# Nanobody replacements against a bacterial thioredoxin domain-containing protein

The target is a bacterial thioredoxin domain-containing protein.

Target sequence: MKVIKINSLWCPACLIMNNLLDKVKDKYALDIIDYDYDEDHEKIKIYNIGKILPVIIFLDNNNKEIKRIIGELKIKELTKILDNLERGF

Starting nanobody, numbered sequentially along the chain: QVQLVESGGGSVQPGESLRLSCQASGRLSSLTTVAWYRQAPGKQRELVARIGSRGSTDYGDSAWGRFTISRDNTRNTVYLQMTSLNVEDTAVYYCNGESFSPRRSTRPDDYWGRGTQVTVSS

Folding the sequences together gives this model.
Amino acid sequence: MKVIKINSLWCPACLIMNNLLDKVKDKYALDIIDYDYDEDHEKIKIYNIGKILPVIIFLDNNNKEIKRIIGELKIKELTKILDNLERGF
Amino acid sequence: QVQLVESGGGSVQPGESLRLSCQASGRLSSLTTVAWYRQAPGKQRELVARIGSRGSTDYGDSAWGRFTISRDNTRNTVYLQMTSLNVEDTAVYYCNGESFSPRRSTRPDDYWGRGTQVTVSS
């Protein structure tokens, strides 16, 4: 499953979500690209990112967005979302 | 690996138009974005236009209002239509593509064409 993750260096919620995604990435076979909100500002304009971070965008095999998560979640909320995305393929 | 090949460059007079083409080996849908960059002599490479897989676009300041990026998935080609060209548009134009890495790197894989020269002179 393809994932675009937009974070920044001074973002506590981003650190929390990074750790959660690391715990589950192998189980769900997540392929993750990280962008920095500030350093990659030009590249991420096409994703229409607001001011709340992190933004986590799930893509299908044709690079079409199928789900977006904004901010931090708990592990149970994240795994529920991931289980639903696997079923909706 | 993806290869990108630019074409359509050449010499034109101010006010004229050109259409650049960037043809990808494999499928364009494997790329998350495709962009045109340009580099004039003595200047840094700058963004001209970017297009996402869903067709969303973003333009650099120098291109706004004069240039249009588009994609044709059936021809595996991204175009840059340039109008109202002036001498300041003289540069080598490069096609760039980004994709997910097969090695699960958190940085996108980055592909560059060799570039095509555009020269605007009277």
């Amino acid at each position: 499953m393809k994932v675009i993750k937009i974070n920044s260096l001074w973002c506590p919620a981003c650190l929390i979500m990074n750790n959660l995604l690391d715990k589950v990435k192998d189980k769900y076979a997540l392929d993750i690209i990280d962008y920095d909100y500030d350093e990659d500002h030009e590249k991420i304009k096409i994703y229409n990112i607001g001011k709340i971070l992190p933004v986590i965008i799930f893509l299908d095999n044709n690079n079409k967005e199928i789900k977006r998560i904004i901010g931090e979640l708990k592990i149970k909320e994240l795994t529920k979302i991931l289980d639903n995305l696997e079923r909706g393929f | 690996q993806v290869q990108l090949v630019e074409s359509g460059g050449g010499s034109v007079q101010p006010g004229e138009s050109l259409r650049l083409s960037c043809q990808a080996s494999g499928r364009l849908s494997s790329l998350t974005t495709v962009a045109w960059y340009r580099q004039a002599p003595g200047k840094q490479r700058e963004l001209v236009a970017r297009i996402g897989s869903r067709g969303s676009t973003d333009y650099g300041d120098s291109a706004w209002g004069r240039f249009t990026i588009s994609r044709d998935n059936t021809r595996n080609t991204v175009y840059l239509q340039m109008t109202s060209l002036n001498v300041e548009d003289t540069a080598v134009y490069y096609c760039n593509g980004e994709s997910f890495s097969p090695r699960r790197s958190t940085r996108p894989d980055d592909y560059w064409g060799r570039g095509t020269q555009v020269t605007v002179s009277s």

Every structure here is a prediction, and every binding outcome is inferred from those structures rather than measured.

## Trial 1: L31G and R50L

With L31G in CDR1 and R50L in CDR2, the nanobody is predicted to bind much more weakly. In the starting design, the backbone of its Leu31 hydrogen-bonds to target Asn63, and its Arg50 lies against the target's helical Lys43 and Ile46. The variant has no reliable pose. Glycine may loosen the loop, and leucine lacks arginine's reach and charge, but their effects cannot be separated.

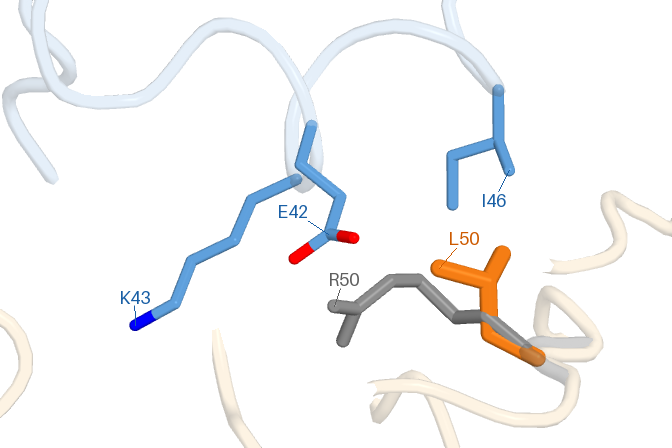
R50L overlaid on the earlier pose near target Glu42, Lys43 and Ile46, with the old side chain gray, the new one orange and target residues blue. The close-ups each come from a single predicted structure, whose polar contacts are dashed; a bond that most other predictions lack is treated as absent in the text.

## Trial 2: R104Y

R104Y, alone in CDR3, gives a design predicted to bind far worse. The binder's Arg104 forms salt bridges with target Asp26 and Asp31, which tyrosine cannot make. A rigid ring may also fit awkwardly here, though the modelled complex is too uncertain to show whether charge or shape matters.

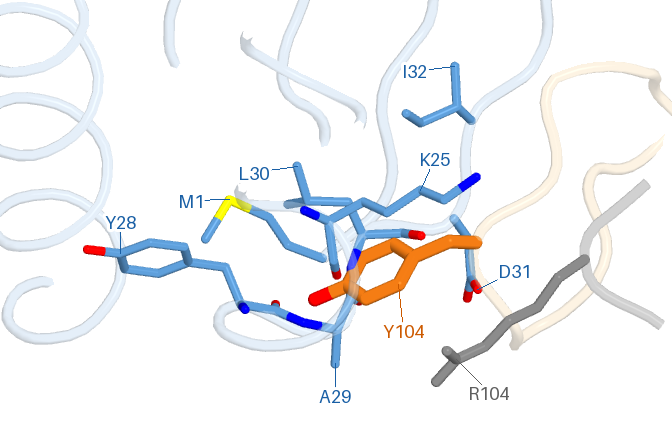
R104Y overlaid on the earlier pose, near target Lys25, Ala29, Leu30 and Asp31.

## Trial 3: F100R and P108V

The CDR3 pair F100R and P108V is predicted to bind much more weakly. The binder's Phe100 rests on the target's sheet, against Lys2, Val3, Asp31, Ile32, Ile33 and Leu59, and its Pro108 also meets target Ile33. No dependable pose emerges for the variant. Arginine probably suits this partly hydrophobic patch poorly, and valine gives up proline's backbone restraint, so either could contribute.

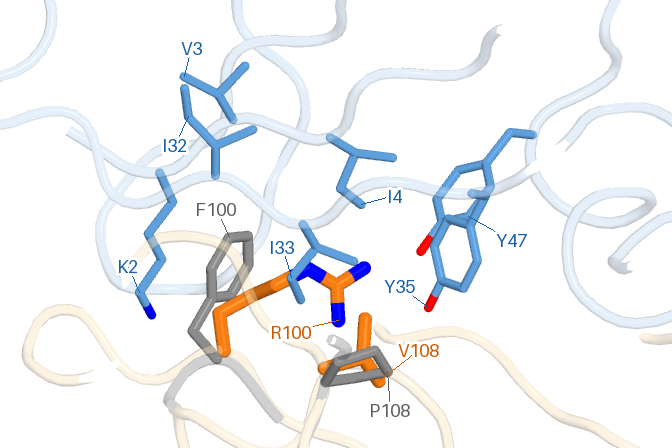
F100R and P108V overlaid on the earlier pose, near target Lys2, Val3, Ile33 and Tyr35.

## Trial 4: S101R and R104G

Combining S101R and R104G in CDR3 leaves the nanobody predicted to bind far worse, with no convincing placement on the target. Its Ser101 has no lasting contact to lose, while glycine at 104 forfeits the salt bridges to target Asp26 and Asp31. A bulky arginine beside the binder's Phe100 could also disturb the loop, so the loss cannot be assigned to the salt bridges.

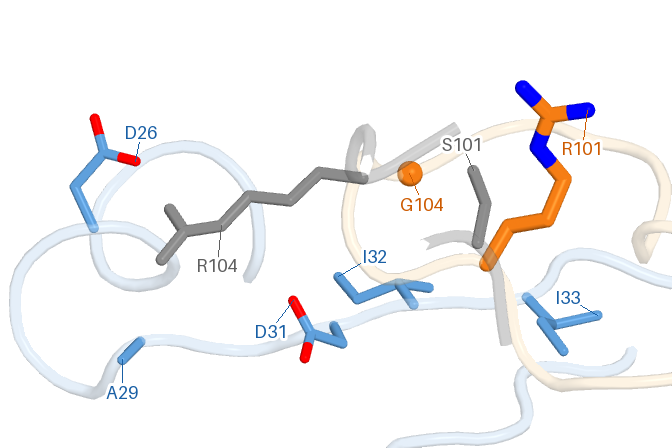
R104G and S101R overlaid on the earlier pose, near target Asp26, Asp31 and Ile33.

## Trial 5: S30D and T106S

With S30D in CDR1 and T106S in CDR3, the design is predicted to bind more tightly. Binder residue 30 only grazes target Asn63, before and after. The binder's Ser106, a methyl group smaller than threonine, keeps both the backbone-to-backbone hydrogen bond and the packing with Asp34 on a target strand. These contacts do not explain the gain. Both replacements are carried forward in the best design so far.

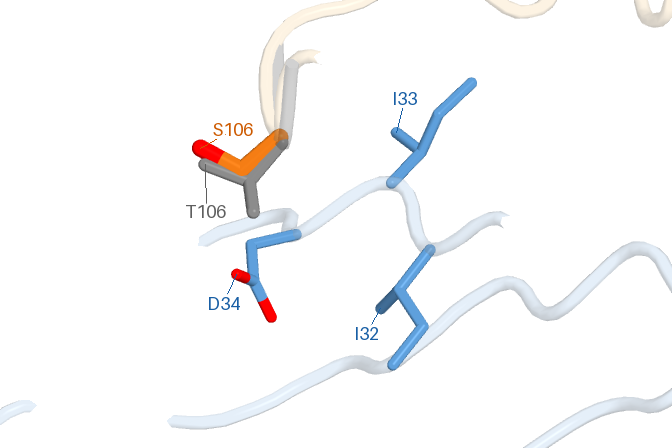
T106S beside target Ile32, Ile33 and Asp34.

## Trial 6: R27Y and S29T

R27Y and S29T, both in CDR1, yield a nanobody predicted to bind much more weakly than the best design so far. Its Arg27 hydrogen-bonds to target Asn62, and its Ser29 backbone to target Asn63. Tyrosine may not reproduce arginine's bond to this polar loop, and threonine adds a branch next to the backbone. With the variant's pose unresolved, neither can be singled out.

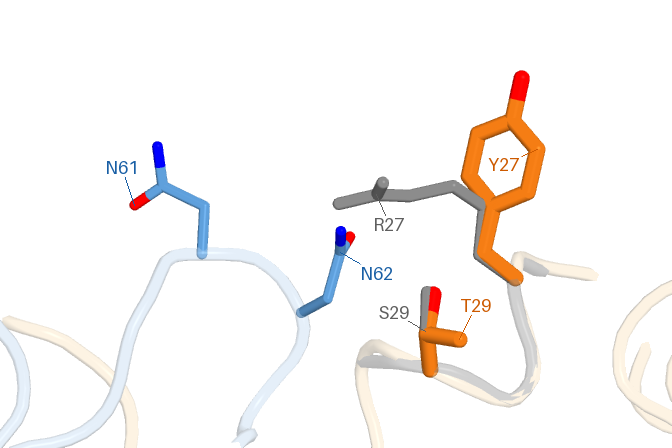
S29T and R27Y overlaid on the earlier pose, near target Asn61 and Asn62.

## Trial 7: R104K and P108Y

The design carrying R104K and P108Y in CDR3 is predicted to bind far worse and has no trustworthy pose. In the best design so far, Arg104 lies against target Ala29 and Asp31, and Pro108 against target Ile33 and Tyr35. Lysine keeps the charge, whereas tyrosine puts a large, projecting ring in place of a compact one. Crowding at 108 is plausible, but this pair does not isolate it.

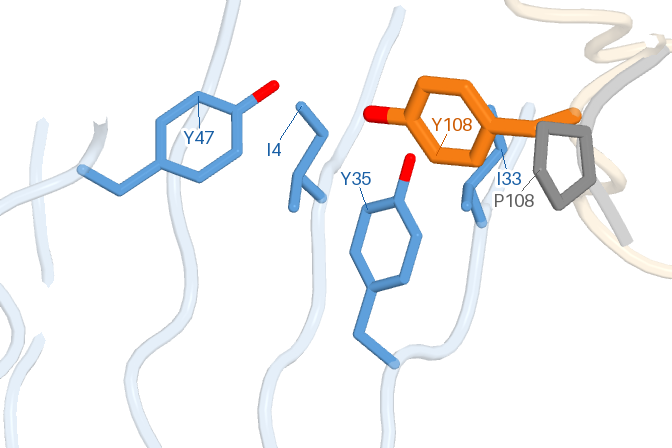
P108Y overlaid on the earlier pose, near target Ile4, Ile33, Tyr35 and Tyr47.

## Trial 8: S56A and S106G

S56A in CDR2 with S106G in CDR3 is predicted to bind much more weakly. The binder's Ser56 hydrogen-bonds to the backbone of target Ile46, while alanine, lacking the hydroxyl, merely brushes that residue. Gly106 keeps the binder's backbone bond to target Asp34 and adds another to target Ile32, but loses the packing against Asp34. The binder's Leu31 backbone also bonds to target Asn63. The added bonds apparently cannot offset the lost side-chain contacts, or perhaps a more flexible CDR3.

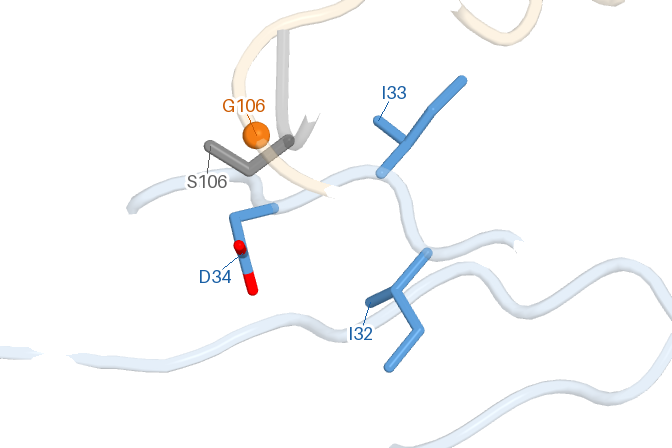
S106G beside target Ile32, Ile33 and Asp34.

## Trial 9: D110E

With D110E alone in CDR3, the nanobody is predicted to bind better. Its Asp110 has no persistent target contact, but Glu110 forms a salt bridge with Lys43 on the target helix. The charge is unchanged, so the likely advantage is reach: an extra methylene brings the carboxylate to a lysine already paired with the binder's Glu98. D110E joins the best design so far.

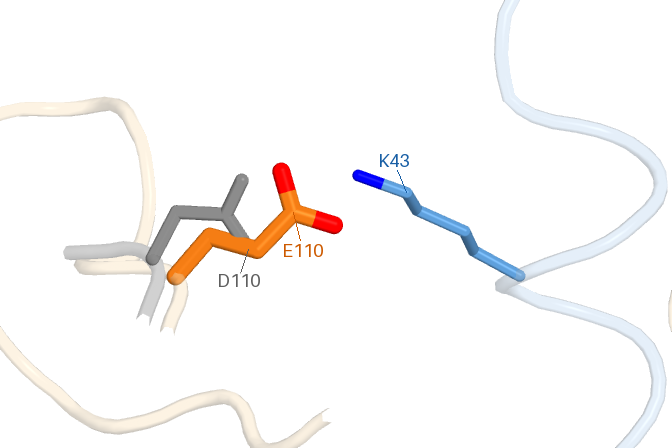
D110E beside target Lys43.

## Trial 10: R54A and D58V

R54A and D58V, in CDR2, give a design predicted to bind more tightly. The binder's Arg54 touches target Lys64 and forms a salt bridge with target Glu65, whereas alanine keeps only a glancing contact with Lys64. At binder position 58, aspartate meets target Lys45, and valine meets both Lys45 and Ile46. A nonpolar side chain plausibly suits the isoleucine and the lysine's aliphatic stem, although the gain belongs to the pair. Both replacements are kept.

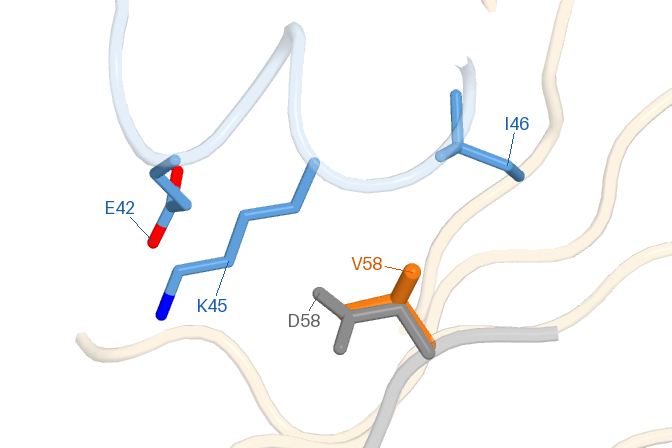
D58V beside target Glu42, Lys45 and Ile46.

## Trial 11: G52I and E98S

With G52I in CDR2 and E98S in CDR3, the nanobody is predicted to bind far worse. Its Gly52 just skims target Ile46, while its Glu98 hydrogen-bonds to target Tyr35 and forms a salt bridge with target Lys43. The variant settles into no reliable pose. Serine is uncharged and probably too short for glutamate's job, and isoleucine may also crowd the helix.

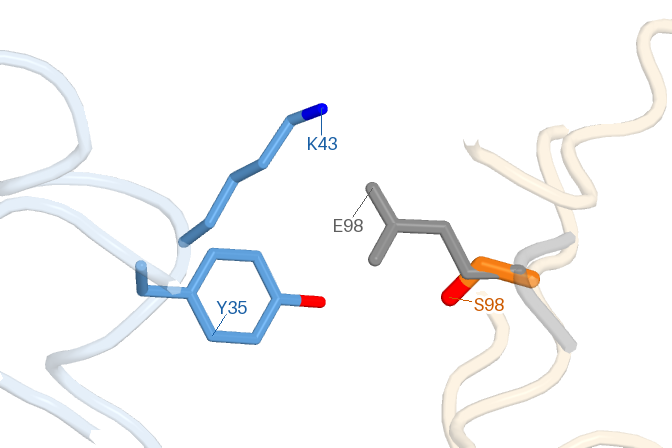
E98S overlaid on the earlier pose, near target Tyr35 and Lys43.

## Trial 12: R104G

R104G on its own is predicted to bind about as well as the best design so far, and is not kept. The binder's Arg104 now hydrogen-bonds to the backbone of target Leu30 and leans on target Asp31, while glycine makes no lasting contact. The arginine therefore looks dispensable in this design. That casts suspicion on S101R in trial 4, although other replacements have accumulated since.

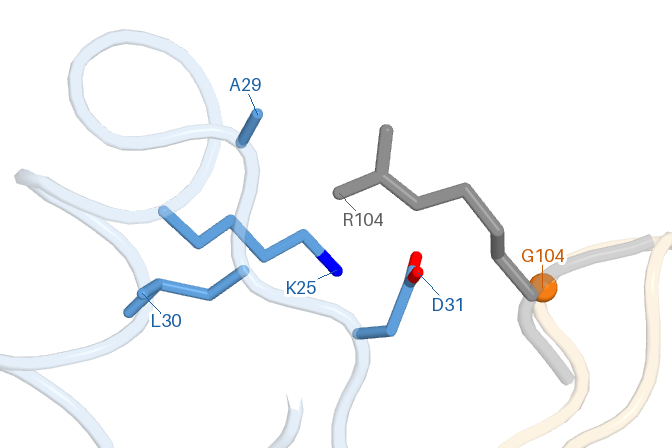
R104G near target Lys25, Ala29, Leu30 and Asp31.

## Trial 13: T32Q and R104Y

Pairing T32Q in CDR1 with R104Y gives a design predicted to bind more weakly. Binder residue 32 trades target Asn63 for Ile4, and residue 104 trades target Leu30 and Asp31 for Lys25 and Ile32. The binder's Phe100 and Ser105 gain contact with target Ile32, and its Ser56 with target Ile46. Meanwhile, its Ser29, Asp30 and Ser106 lose interactions with target Asn62, Asn63 and Asp34, respectively. The nanobody seems to shift away from the asparagine loop, and either replacement could be responsible.

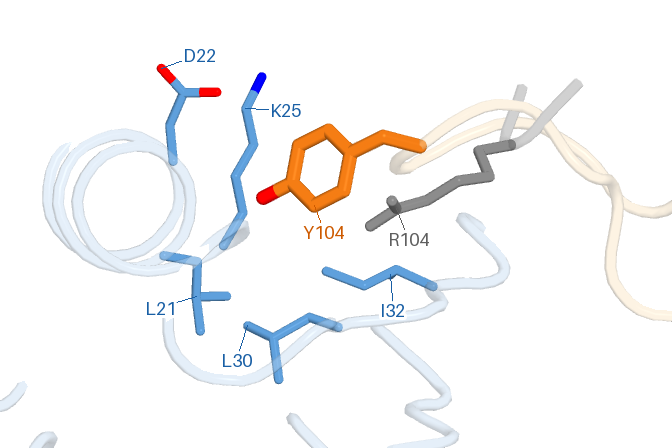
R104Y with the old binder overlaid on the new pose, near target Lys25, Leu30 and Ile32.

## Trial 14: D30N and E98Y

The variant with D30N in CDR1 and E98Y in CDR3 is predicted to bind much more weakly, and its placement is uncertain. The binder's Asp30 bonds to target Asn63 through its backbone, which asparagine could in principle preserve. Tyrosine at 98, however, removes the carboxylate that engages target Tyr35 and Lys43. Together with trial 11, this suggests that Glu98 matters, though it is never replaced alone.

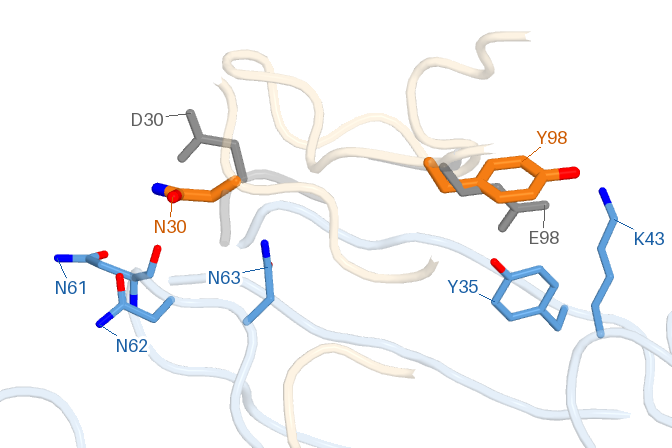
E98Y and D30N overlaid on the earlier pose, near target Tyr35, Lys43 and Asn63.

## Trial 15: S29V

With S29V in CDR1, the nanobody is predicted to bind about equally well, and the serine stays. Valine keeps both the contact with target Asn62 and the backbone hydrogen bond to target Asn63, so the hydroxyl seems unnecessary. Since valine is branched like threonine, R27Y becomes the likelier cause of the loss in trial 6.

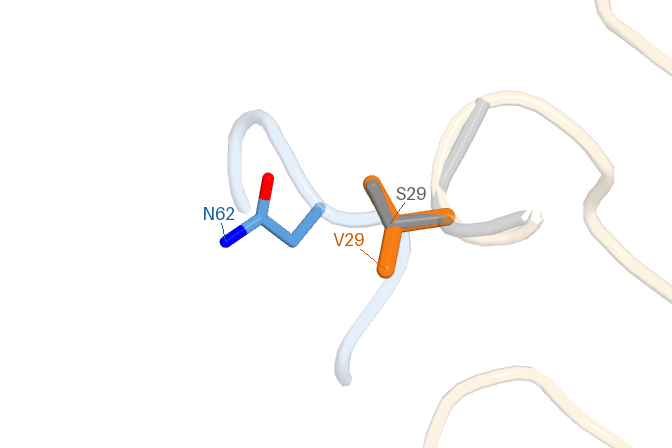
S29V beside target Asn62.

## Trial 16: S106N

S106N in CDR3 is predicted to bind with essentially unchanged strength, and is not adopted. Asparagine retains the backbone bond and packing with target Asp34 and adds a further hydrogen bond to it, while the binder's Arg104 loses its contact with target Asp31. The changes may cancel, or the new bond may be worth little in competition with water.

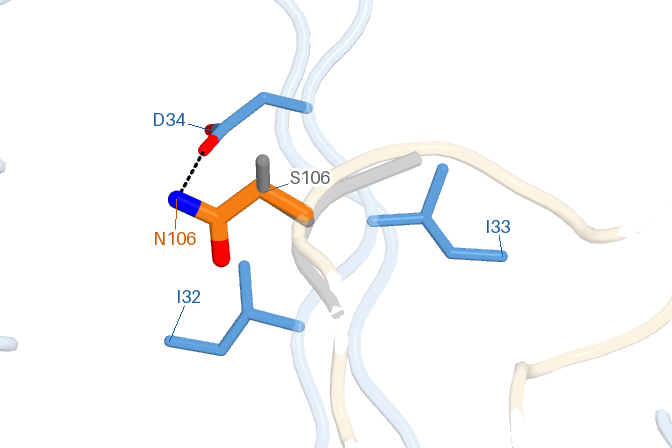
S106N beside target Ile32, Ile33 and Asp34.

## Trial 17: D30L and R50Q

With D30L in CDR1 and R50Q in CDR2, the design is predicted to bind worse. The binder's Leu30 loses the backbone bond to target Asn63 and only brushes it, and its Ser29 loses contact with target Asn62. Glutamine at binder position 50 still meets target Ile46 but cannot keep arginine's salt bridge with target Glu42. Either loss could account for the decline.

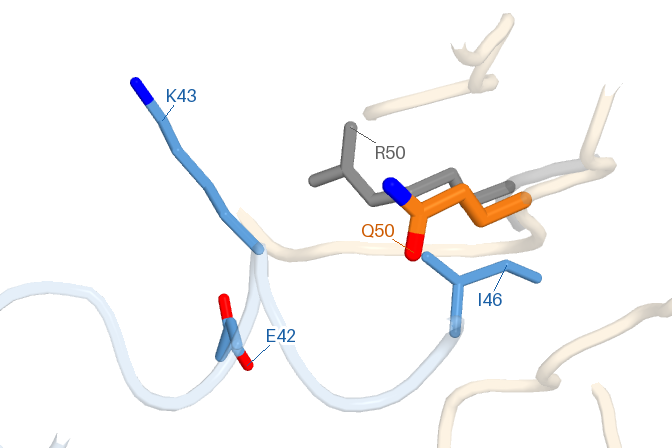
R50Q beside target Glu42, Lys43 and Ile46.

## The final design

The best design overall comes from trial 10 and carries S30D, R54A, D58V, T106S and D110E. It is predicted to bind much more tightly than the starting nanobody, with a confidently modelled interface.

Final sequence: QVQLVESGGGSVQPGESLRLSCQASGRLSDLTTVAWYRQAPGKQRELVARIGSAGSTVYGDSAWGRFTISRDNTRNTVYLQMTSLNVEDTAVYYCNGESFSPRRSSRPDEYWGRGTQVTVSS

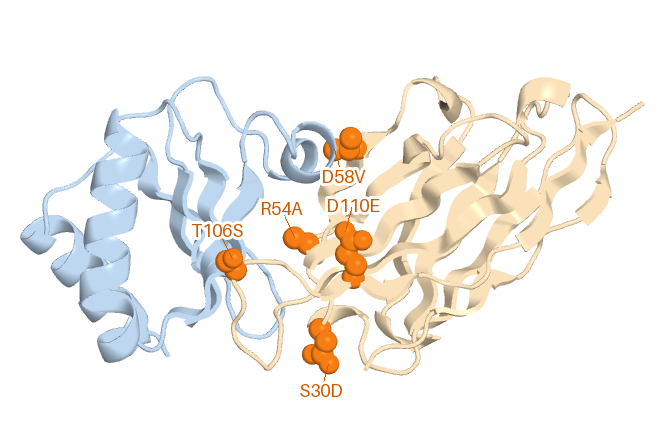
The whole final complex, with the target pale blue, the binder pale orange and side chains that differ from the start as orange spheres.

## What this target wants from a binder

Along the target helix, the predictions favor complementary charges with enough reach. The binder's Glu98 and Glu110 pair with target Lys43, and its Arg50 with target Glu42, which framework residues Tyr37 and Leu47 also contact. Nonpolar Val58 on the binder covers target Lys45 and Ile46. Of these choices, only glutamate at 110 is supported by a single replacement.

On the target's sheet, the predictions favor keeping the binder's aromatic Phe100 and compact Pro108 around target Ile33. Binder position 106 suits a small polar side chain, serine or asparagine, with its backbone bonded to target Asp34. Position 104 can do without a side chain in the final design, yet both variants with tyrosine there are predicted to bind worse.

At the target's Asn62 and Asn63, the favored arrangement preserves backbone bonds from binder positions 29 and 30, along with contacts from the binder's Thr32 and Ser53. Position 29 accepts serine or valine.

The predictions argue against removing the binder's charges at 50 and 98, putting arginine at 100 or 101, adding bulk at 52 or 108, placing tyrosine at 27, or trimming the serines at 56 and 106. Each of these cautions rests on paired replacements, so the blame for any one remains an inference.